# A nanobody against BtrW, read through its interface

A phenylalanine one residue from the end of the chain was the most distinctive feature of this site on BtrW, a serine/threonine-protein kinase from the PVC group. It sat in a tail beside helices that offered a mix of hydrophobic and charged side chains.

Target sequence: MPQMIAERSWRFPNRMPALTKVVREVSAWMDELPFSNRAKYSATLTVEEMGSNIVKYAYDDSDEHEIHLHMVANQDVVEITFEDDGHPFDPTQQPPPDMEKIVAAPKSGGLGIELVRRISEKMHYFRQNNRNRLTVAIRRLEAHDTQLLAFT

Starting nanobody: EVQLVESGGGLVQPGGSLRLSCAASGRTFSILLVAWYRQAPGKGRELVAGIFIGDDINYADSVKGRFTISRDNAKNTLYLQMNSLRPEDTAVYYCAVLVFNITDDDDDSPGIKYYWGQGTLVTVSS

This is the structural model for those sequences.
Amino acid sequence: MPQMIAERSWRFPNRMPALTKVVREVSAWMDELPFSNRAKYSATLTVEEMGSNIVKYAYDDSDEHEIHLHMVANQDVVEITFEDDGHPFDPTQQPPPDMEKIVAAPKSGGLGIELVRRISEKMHYFRQNNRNRLTVAIRRLEAHDTQLLAFT
Amino acid sequence: EVQLVESGGGLVQPGGSLRLSCAASGRTFSILLVAWYRQAPGKGRELVAGIFIGDDINYADSVKGRFTISRDNAKNTLYLQMNSLRPEDTAVYYCAVLVFNITDDDDDSPGIKYYWGQGTLVTVSS
Repeated sequence: MPQMIAERSWRFPNRMPALTKVVREVSAWMDELPFSNRAKYSATLTVEEMGSNIVKYAYDDSDEHEIHLHMVANQDVVEITFEDDGHPFDPTQQPPPDMEKIVAAPKSGGLGIELVRRISEKMHYFRQNNRNRLTVAIRRLEAHDTQLLAFT
Repeated sequence: EVQLVESGGGLVQPGGSLRLSCAASGRTFSILLVAWYRQAPGKGRELVAGIFIGDDINYADSVKGRFTISRDNAKNTLYLQMNSLRPEDTAVYYCAVLVFNITDDDDDSPGIKYYWGQGTLVTVSS
């Protein structure tokens, strides 16, 4: 079994400013871990994209709902788990985006799930007791980490 | 800011070939997608070819087998080799990068951002 390095949880309201704060805290927390820059950006992207889907689409009302985020880092991966009590939404059952329909005015939300699927080691969805639970694993290191870093 | 400059466009006969280049400069980011898009007269902008994070390459159905996307990370350059060109390939071709922006700057929200070049015109005509 991989040895756990660290773990952390967040509980926050389903509001974009709260999510933005959590995303920044995740980024700072990941900077303390022995993960590649690709893994740090991938984990942070996952939190932003999955979190924003809950904030924007999980509820029909304007009431405040609590989102739970739990992250566990070990020698192999960081596991990112979201829980919410919103409408069912299984991202693993969504079709890939039609690349020909991603057009001149790009819709950032239209790529989010596909990007997370492509960067993750695995994605697992579970719905029970009116709660969604989504777990995404991001590898700590990959052989091609330097190939996908930004331009210099 | 990321700055993208395309080159290599021009006038070519049907069946001909062109190689487009996109030189990138600016801040270092984690790049999620590097891509070529095109916009034909009177139409919207469409994806031609892209390299997603994880080295997954995707082509529009209309160009599969004729176009090849590639990158040279040492030169910070993205390429599009276009072979067997057809009149319907006539368009302004744009280089784009998609990044995930997390900054220490409180003025910027985290998120996915696109950066675009100014475009290079490809005309395929007899």

Every structure and binding verdict here came from computation, and none was measured. Residues are numbered sequentially along each chain, not by an antibody scheme. Each candidate was built on, and compared with, the best nanobody so far, called the working design. Edits were always in the binder, mostly in its binding loops, CDR1, CDR2 and CDR3.

## The three loops against the helices

The first candidate combined Gly54Glu in CDR2 with Ile102Leu in CDR3. Gly54 had no consistent partner, while Ile102 rested against target Thr44. The pair seemed unfavorable to predicted binding and was set aside. The nanobody could not be placed on the target with confidence, so no contacts explained the loss.

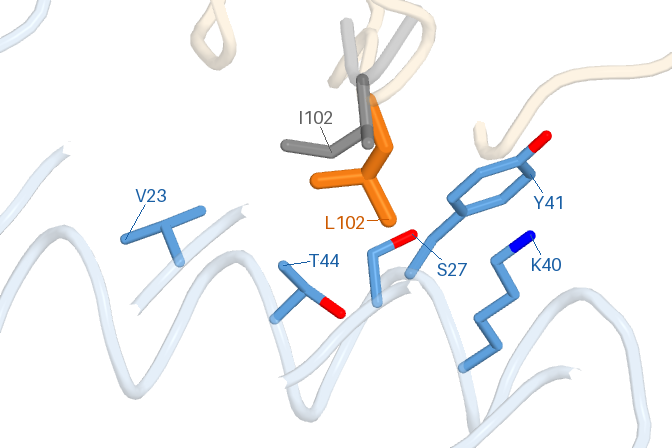
Ile102Leu near target Tyr41 and Thr44, with the old side chain in gray, the new one in orange and target residues in blue. In every panel, a dashed line is a polar contact in that particular model; the text counts only contacts that most of the models share.

Next came Ile53Gly and Pro110Phe. In CDR2, Ile53 touched target Ile119 and Leu148, and in CDR3, Pro110 lay against target Thr20, Val23 and Arg24. With these edits, the nanobody was predicted to bind worse. No reliable pose emerged. Removing a hydrophobic side chain and replacing a compact, rigid one could each have carried a cost.

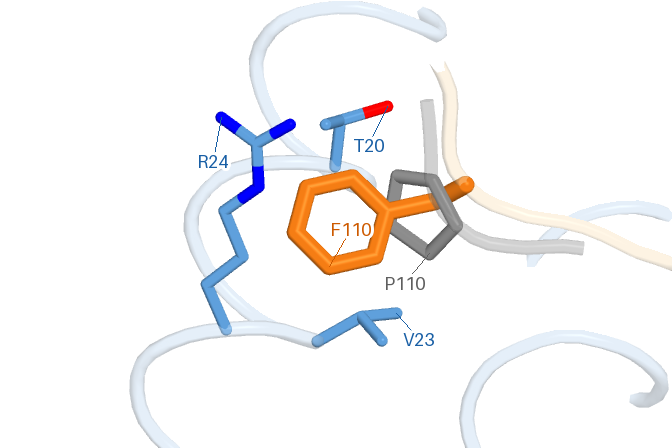
Pro110Phe, overlaid on the working design's pose, beside target Thr20, Val23 and Arg24.

Leu32Tyr changed a CDR1 leucine that met target Leu45 and Leu115. The computed verdict was worse binding, and leucine stayed. With no dependable placement of the nanobody, it was unclear why the larger ring fared poorly in this background.

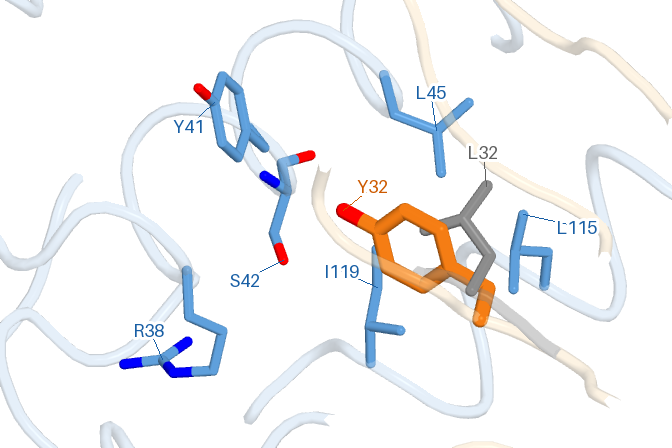
Leu32Tyr among target Tyr41, Leu45, Leu115 and Ile119.

Thr28Ser and Phe100Tyr altered a CDR1 threonine touching target Ala150 and a CDR3 ring lying across target Thr44, Leu45 and Glu48. They appeared inconsequential for predicted binding and were not kept. Ser28 met target Phe151, while Tyr100 stayed against Thr44 and Leu45 and hydrogen-bonded to Glu48. Losses elsewhere, including binder Val34's contact with target Phe151, may have offset the new bond.

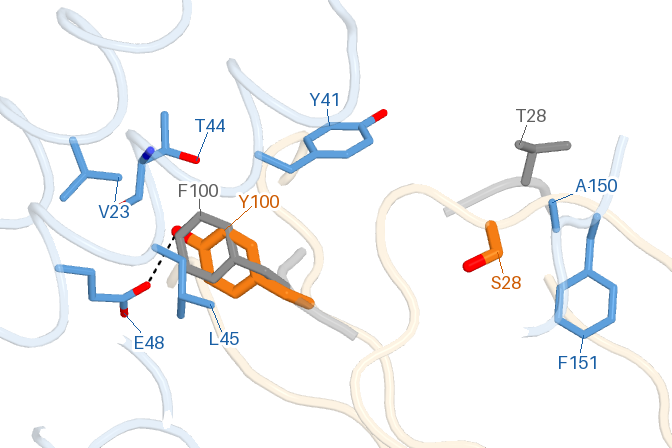
Phe100Tyr and Thr28Ser with target Thr44, Leu45, Glu48, Ala150 and Phe151.

Within CDR3, Asp105Gly removed a side chain that only grazed target Arg24, and Pro110Asn replaced the proline on target Thr20, Val23 and Arg24. With both made, the nanobody was expected to bind worse. Its position on the target was uncertain. Adding a glycine and removing a proline may have loosened the loop at unhelpful places.

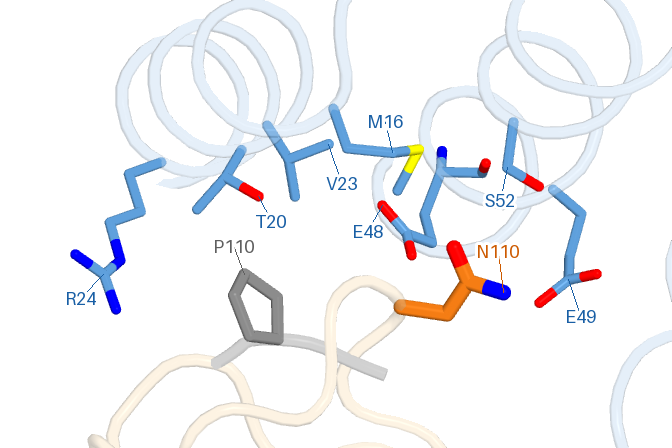
Pro110Asn, overlaid on the working design's pose, near target Thr20, Val23 and Arg24.

Gly54Tyr was paired with Ile112His. The glycine lacked a steady contact, whereas Ile112 in CDR3 leaned on target Leu45 and Glu49. The verdict was a drop in predicted binding, again without a trustworthy pose. A polar histidine might have suited the target leucine poorly, but its effect could not be separated from the added bulk in CDR2.

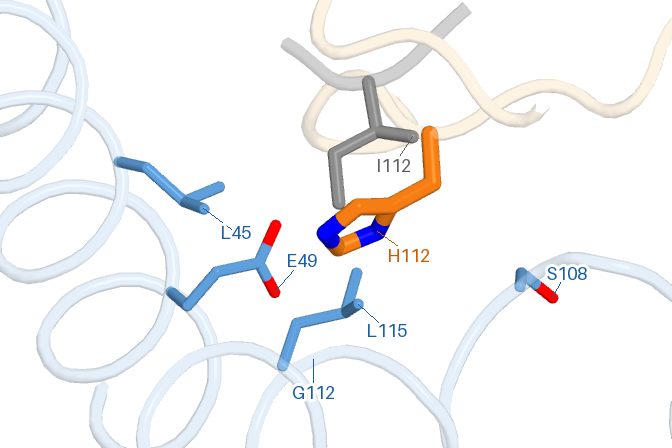
Ile112His beside target Leu45, Glu49 and Leu115.

Phe52Leu came with Ile102Leu. Phe52 in CDR2 touched target Met99, Leu115 and Arg118, and Ile102 touched target Thr44. The pair seemed to make little difference to modelled binding. Leu52 kept the same partners and Leu102 added target Tyr41, suggesting that leucine could supply similar hydrophobic surface at both positions. The starting sequence remained the working design.

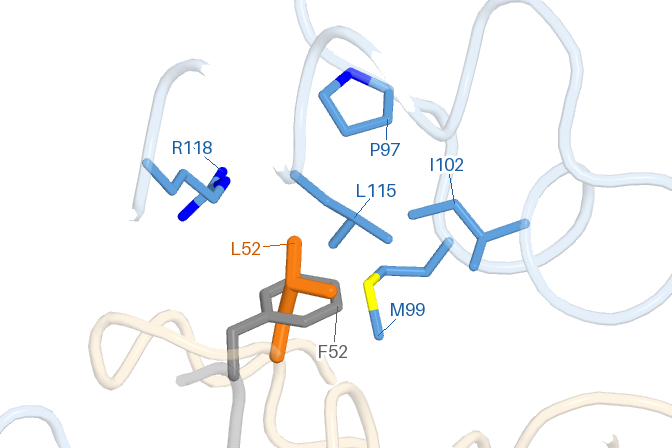
Phe52Leu against target Met99, Leu115 and Arg118.

## CDR3 and the patch around target Leu45 and Leu115

Thr103Gly removed a CDR3 side chain with no regular target contact. With this edit, the nanobody was predicted to bind better, and it became the working design. Gly103 only brushed target Arg24, although binder Tyr114 gained a contact with target Val103. Glycine allows backbone angles that threonine resists, so the benefit probably arose from how the loop settled.

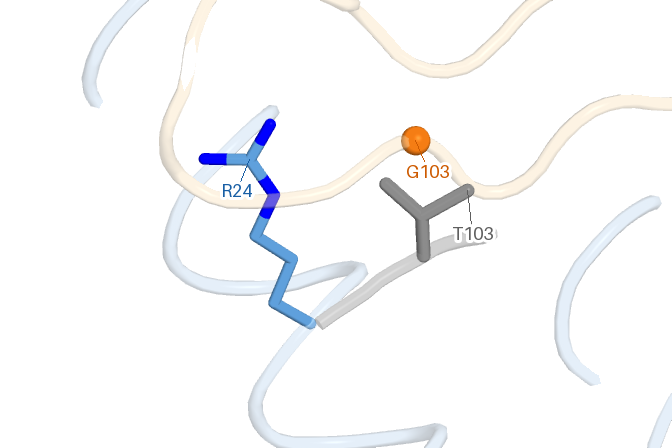
Thr103Gly near target Arg24.

On that background, Leu32Tyr was combined with Ser109Pro. Leu32 sat against target Leu45 and Leu115, and Ser109 in CDR3 skimmed target Arg24. The computed verdict was improved binding, and both edits were carried forward. Tyr32 retained both leucines and reached target Ile119, while Pro109 still only skimmed Arg24.

The ring may have covered more of the hydrophobic patch while proline stiffened CDR3. Neither could take sole credit. Because Leu32Tyr alone had fared worse in the starting sequence, its value probably depended on Gly103, Pro109 or both.

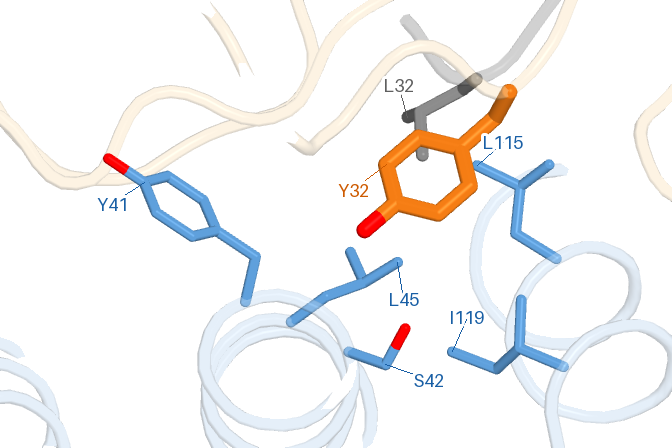
Leu32Tyr with target Leu45, Leu115 and Ile119.

Ile112Leu and Tyr114Trp changed the far end of CDR3. By then, Ile112 touched target Leu45, Glu49 and Leu115. Tyr114 lay against target Val103 and Pro106 and hydrogen-bonded to the Val103 backbone. The edits appeared favorable to predicted binding, and both entered the working design.

Leu112 kept the target leucines and exchanged Glu49 for Ser108. Trp114 rested on target Pro106 and bonded to its backbone, a natural pairing because tryptophan offers both a broad face and a hydrogen-bond donor. Binder Ile31 also gained a backbone hydrogen bond to target Thr152. Either edit might have improved the fit.

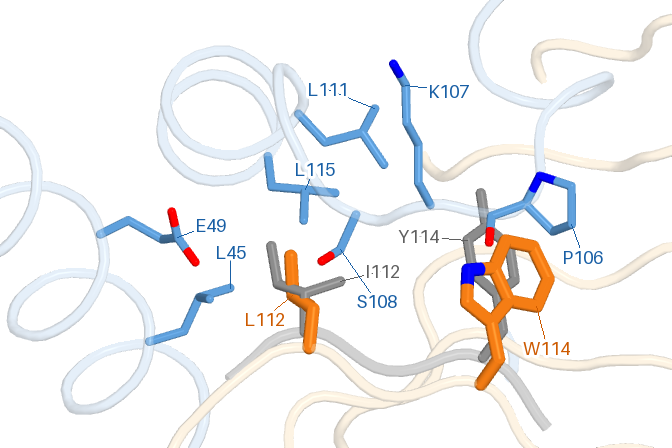
Ile112Leu and Tyr114Trp with target Leu45, Pro106, Ser108 and Leu115.

Tyr32Thr and Gly103Ala replaced the ring spanning target Leu45, Leu115 and Ile119 and the glycine near target Arg24. With these edits, the nanobody was expected to bind far worse. Thr32 reached only Leu115, the pose shifted, and binder Phe29 lost target Asn37 and Tyr41. A new backbone hydrogen bond from Ala103 to Arg24 did not compensate. Reduced coverage of the patch, reduced loop freedom or both were plausible causes.

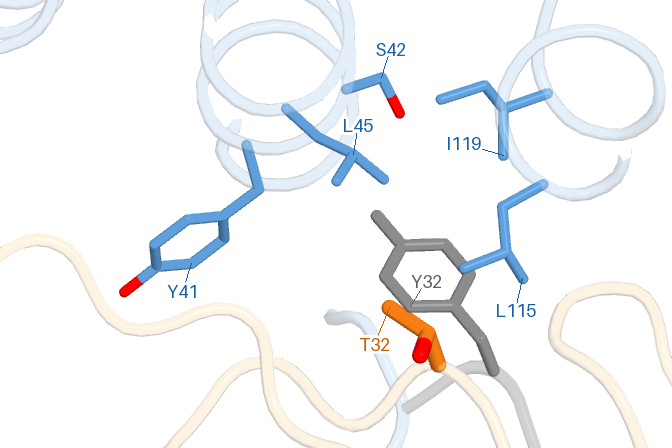
Tyr32Thr beside target Leu45, Leu115 and Ile119.

## The helical face and its flanks

Phe29Ser was combined with Pro110Phe. Phe29 in CDR1 bridged target Asn37 and Tyr41 on a helix and Gln147 and Leu148 in the tail, while Pro110 touched target Thr20 and Val23. The verdict was weaker predicted binding. Ser29 made only glancing contact with target Arg38 and Tyr41. Phe110 kept the proline's partners and added target Glu48, but the nanobody shifted and lost several tail contacts. Removing the bridging ring was a plausible cause, though not an isolated one.

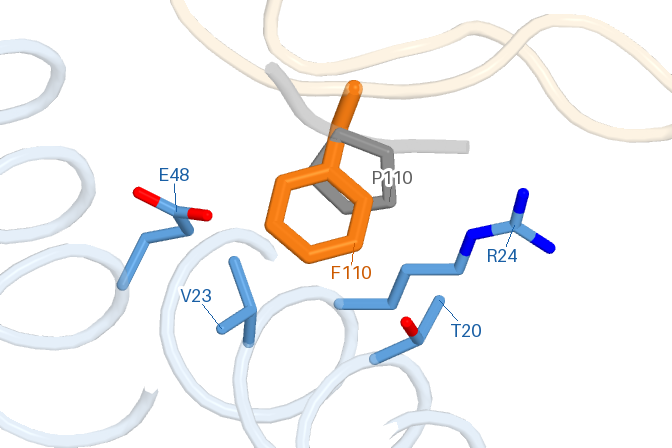
Pro110Phe with target Thr20, Val23, Arg24 and Glu48.

Leu112Phe enlarged the side chain lying against target Leu45, Ser108 and Leu115. It seemed unfavorable to modelled binding, so leucine stayed. Phe112 kept those partners and added target Glu49, yet binder Thr28, Ile31 and Val34 lost contacts with the tail. The ring may have nudged the nanobody enough to disturb another part of the interface.

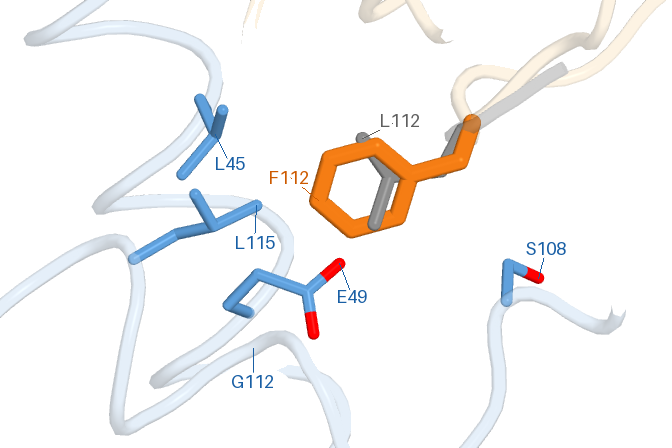
Leu112Phe among target Leu45, Glu49, Ser108 and Leu115.

## CDR2 beside target Arg118

Gly54Glu was then made alone, at a glycine that now lightly touched target Arg118 and Thr152. With this edit, the nanobody was predicted to bind worse. Despite their opposite charges, Glu54 merely grazed Arg118 and formed no salt bridge. Binder Tyr32 lost target Ile119, and some CDR1 contacts with the tail disappeared. Together with the earlier paired edits here, this suggested that the position tolerated large side chains poorly.

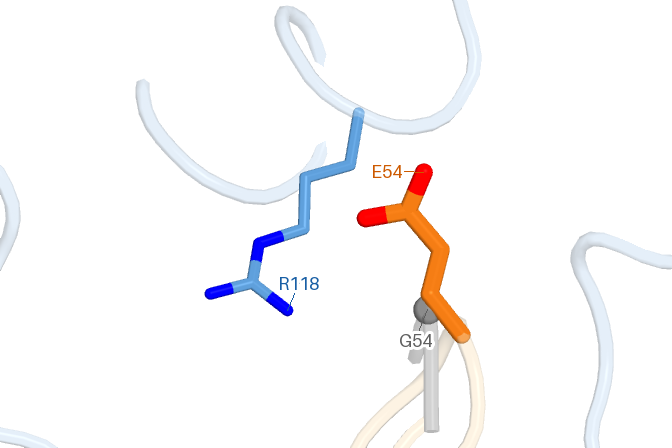
Gly54Glu next to target Arg118.

Phe52Ile came with Pro110Tyr. Phe52 now met target Met99, Leu111, Glu114, Leu115 and Arg118, and Pro110 still rested on target Thr20 and Val23. The computed verdict was much worse binding. Ile52 kept Met99 and Arg118 and gained target Val103, but lost the rest. Tyr110 retained the proline's partners, hydrogen-bonded to Thr20 and reached target Glu48. Isoleucine, which branches close to the backbone, may have lacked the necessary reach, though the proline's replacement could also have contributed.

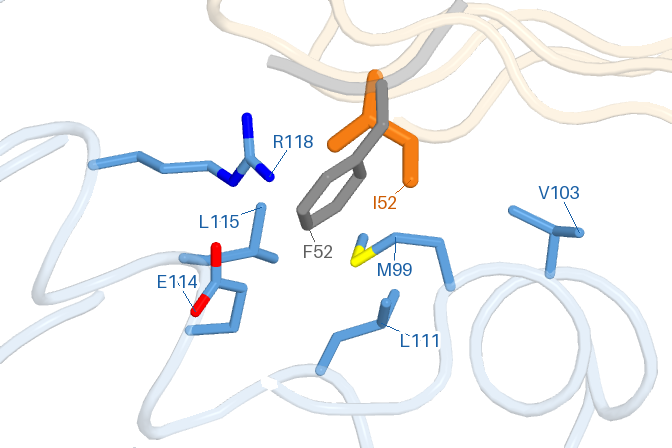
Phe52Ile with target Met99, Val103, Leu111, Glu114, Leu115 and Arg118.

## The target's Arg24 edge and its tail

Asp104Gln removed a negative charge from a CDR3 residue at the fringe of target Arg24. It appeared inconsequential for predicted binding and was not adopted. Gln104 made equally faint contact, suggesting that this charge had contributed little.

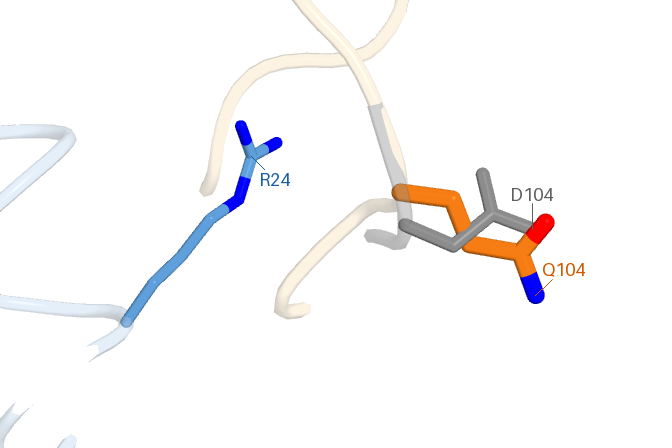
Asp104Gln near target Arg24.

Ile31Tyr was paired with Asp106Trp. In CDR1, Ile31 lay against target Phe151 and hydrogen-bonded through its backbone to target Thr152, while Asp106 in CDR3 had no stable partner. With both edits, the nanobody was expected to bind worse. Tyr31 kept Phe151 but lost the bonds to Thr152, and Trp106 scarcely reached target Arg24. Binder Arg71 also lost its bond to the Phe151 backbone. The larger residue at 31 may have displaced the tail.

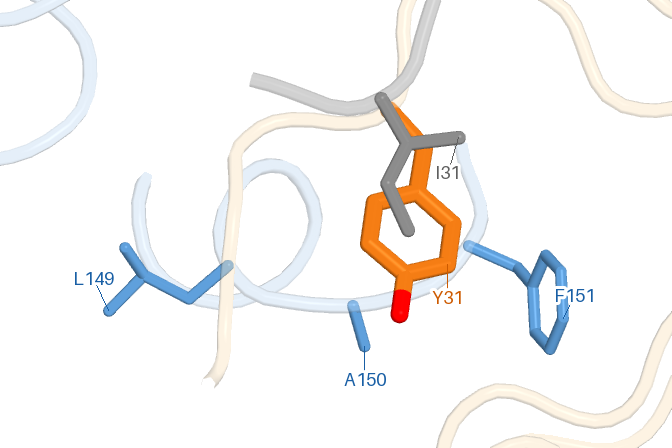
Ile31Tyr beside target Leu149, Ala150 and Phe151.

## The whole interface

The best design overall carried Leu32Tyr, Thr103Gly, Ser109Pro, Ile112Leu and Tyr114Trp. It was predicted to bind far better than the start, with a confidently modelled interface.

Final sequence: EVQLVESGGGLVQPGGSLRLSCAASGRTFSIYLVAWYRQAPGKGRELVAGIFIGDDINYADSVKGRFTISRDNAKNTLYLQMNSLRPEDTAVYYCAVLVFNIGDDDDDPPGLKWYWGQGTLVTVSS

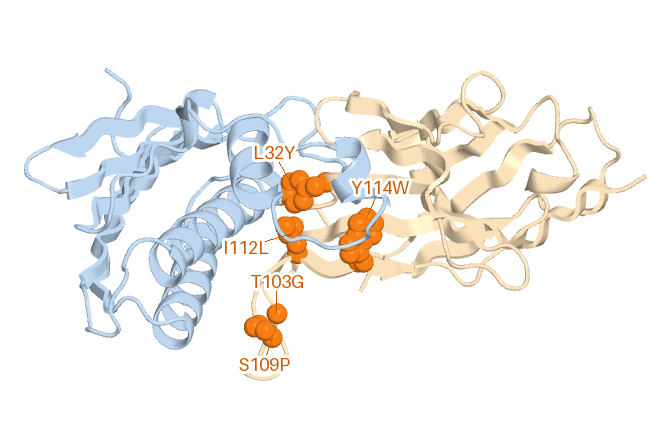
The final complex, with the target in pale blue, the binder in pale orange and side chains that differ from the start as orange spheres.

The predictions favored well-fitted hydrophobic coverage of target Leu45, Leu115 and their neighbors, supplied by binder Tyr32, Phe52, Phe100 and Leu112. Tyr32 was favored only alongside Gly103 and Pro109, which probably shaped CDR3. In paired edits on the starting sequence, leucine was tolerated at 52 and 102, and tyrosine at 100.

Around that center, the favored design placed Trp114 on target Pro106, compact Pro110 against target Thr20 and Val23, and acidic Asp56 in a salt bridge with target Arg118. It held the target's tail with aromatic Phe29 and with Ile31, whose side chain met Phe151 while its backbone bonded to Thr152.

The predictions argued against glutamate at binder position 54 and phenylalanine at 112. With less certainty, because the edits came in pairs, they also discouraged replacing Pro110, shrinking 29, 32 or 53, and placing tyrosine at 31 or 54, isoleucine at 52 or histidine at 112. They generally favored keeping the helices and tail engaged together over adding a local contact that disturbed either.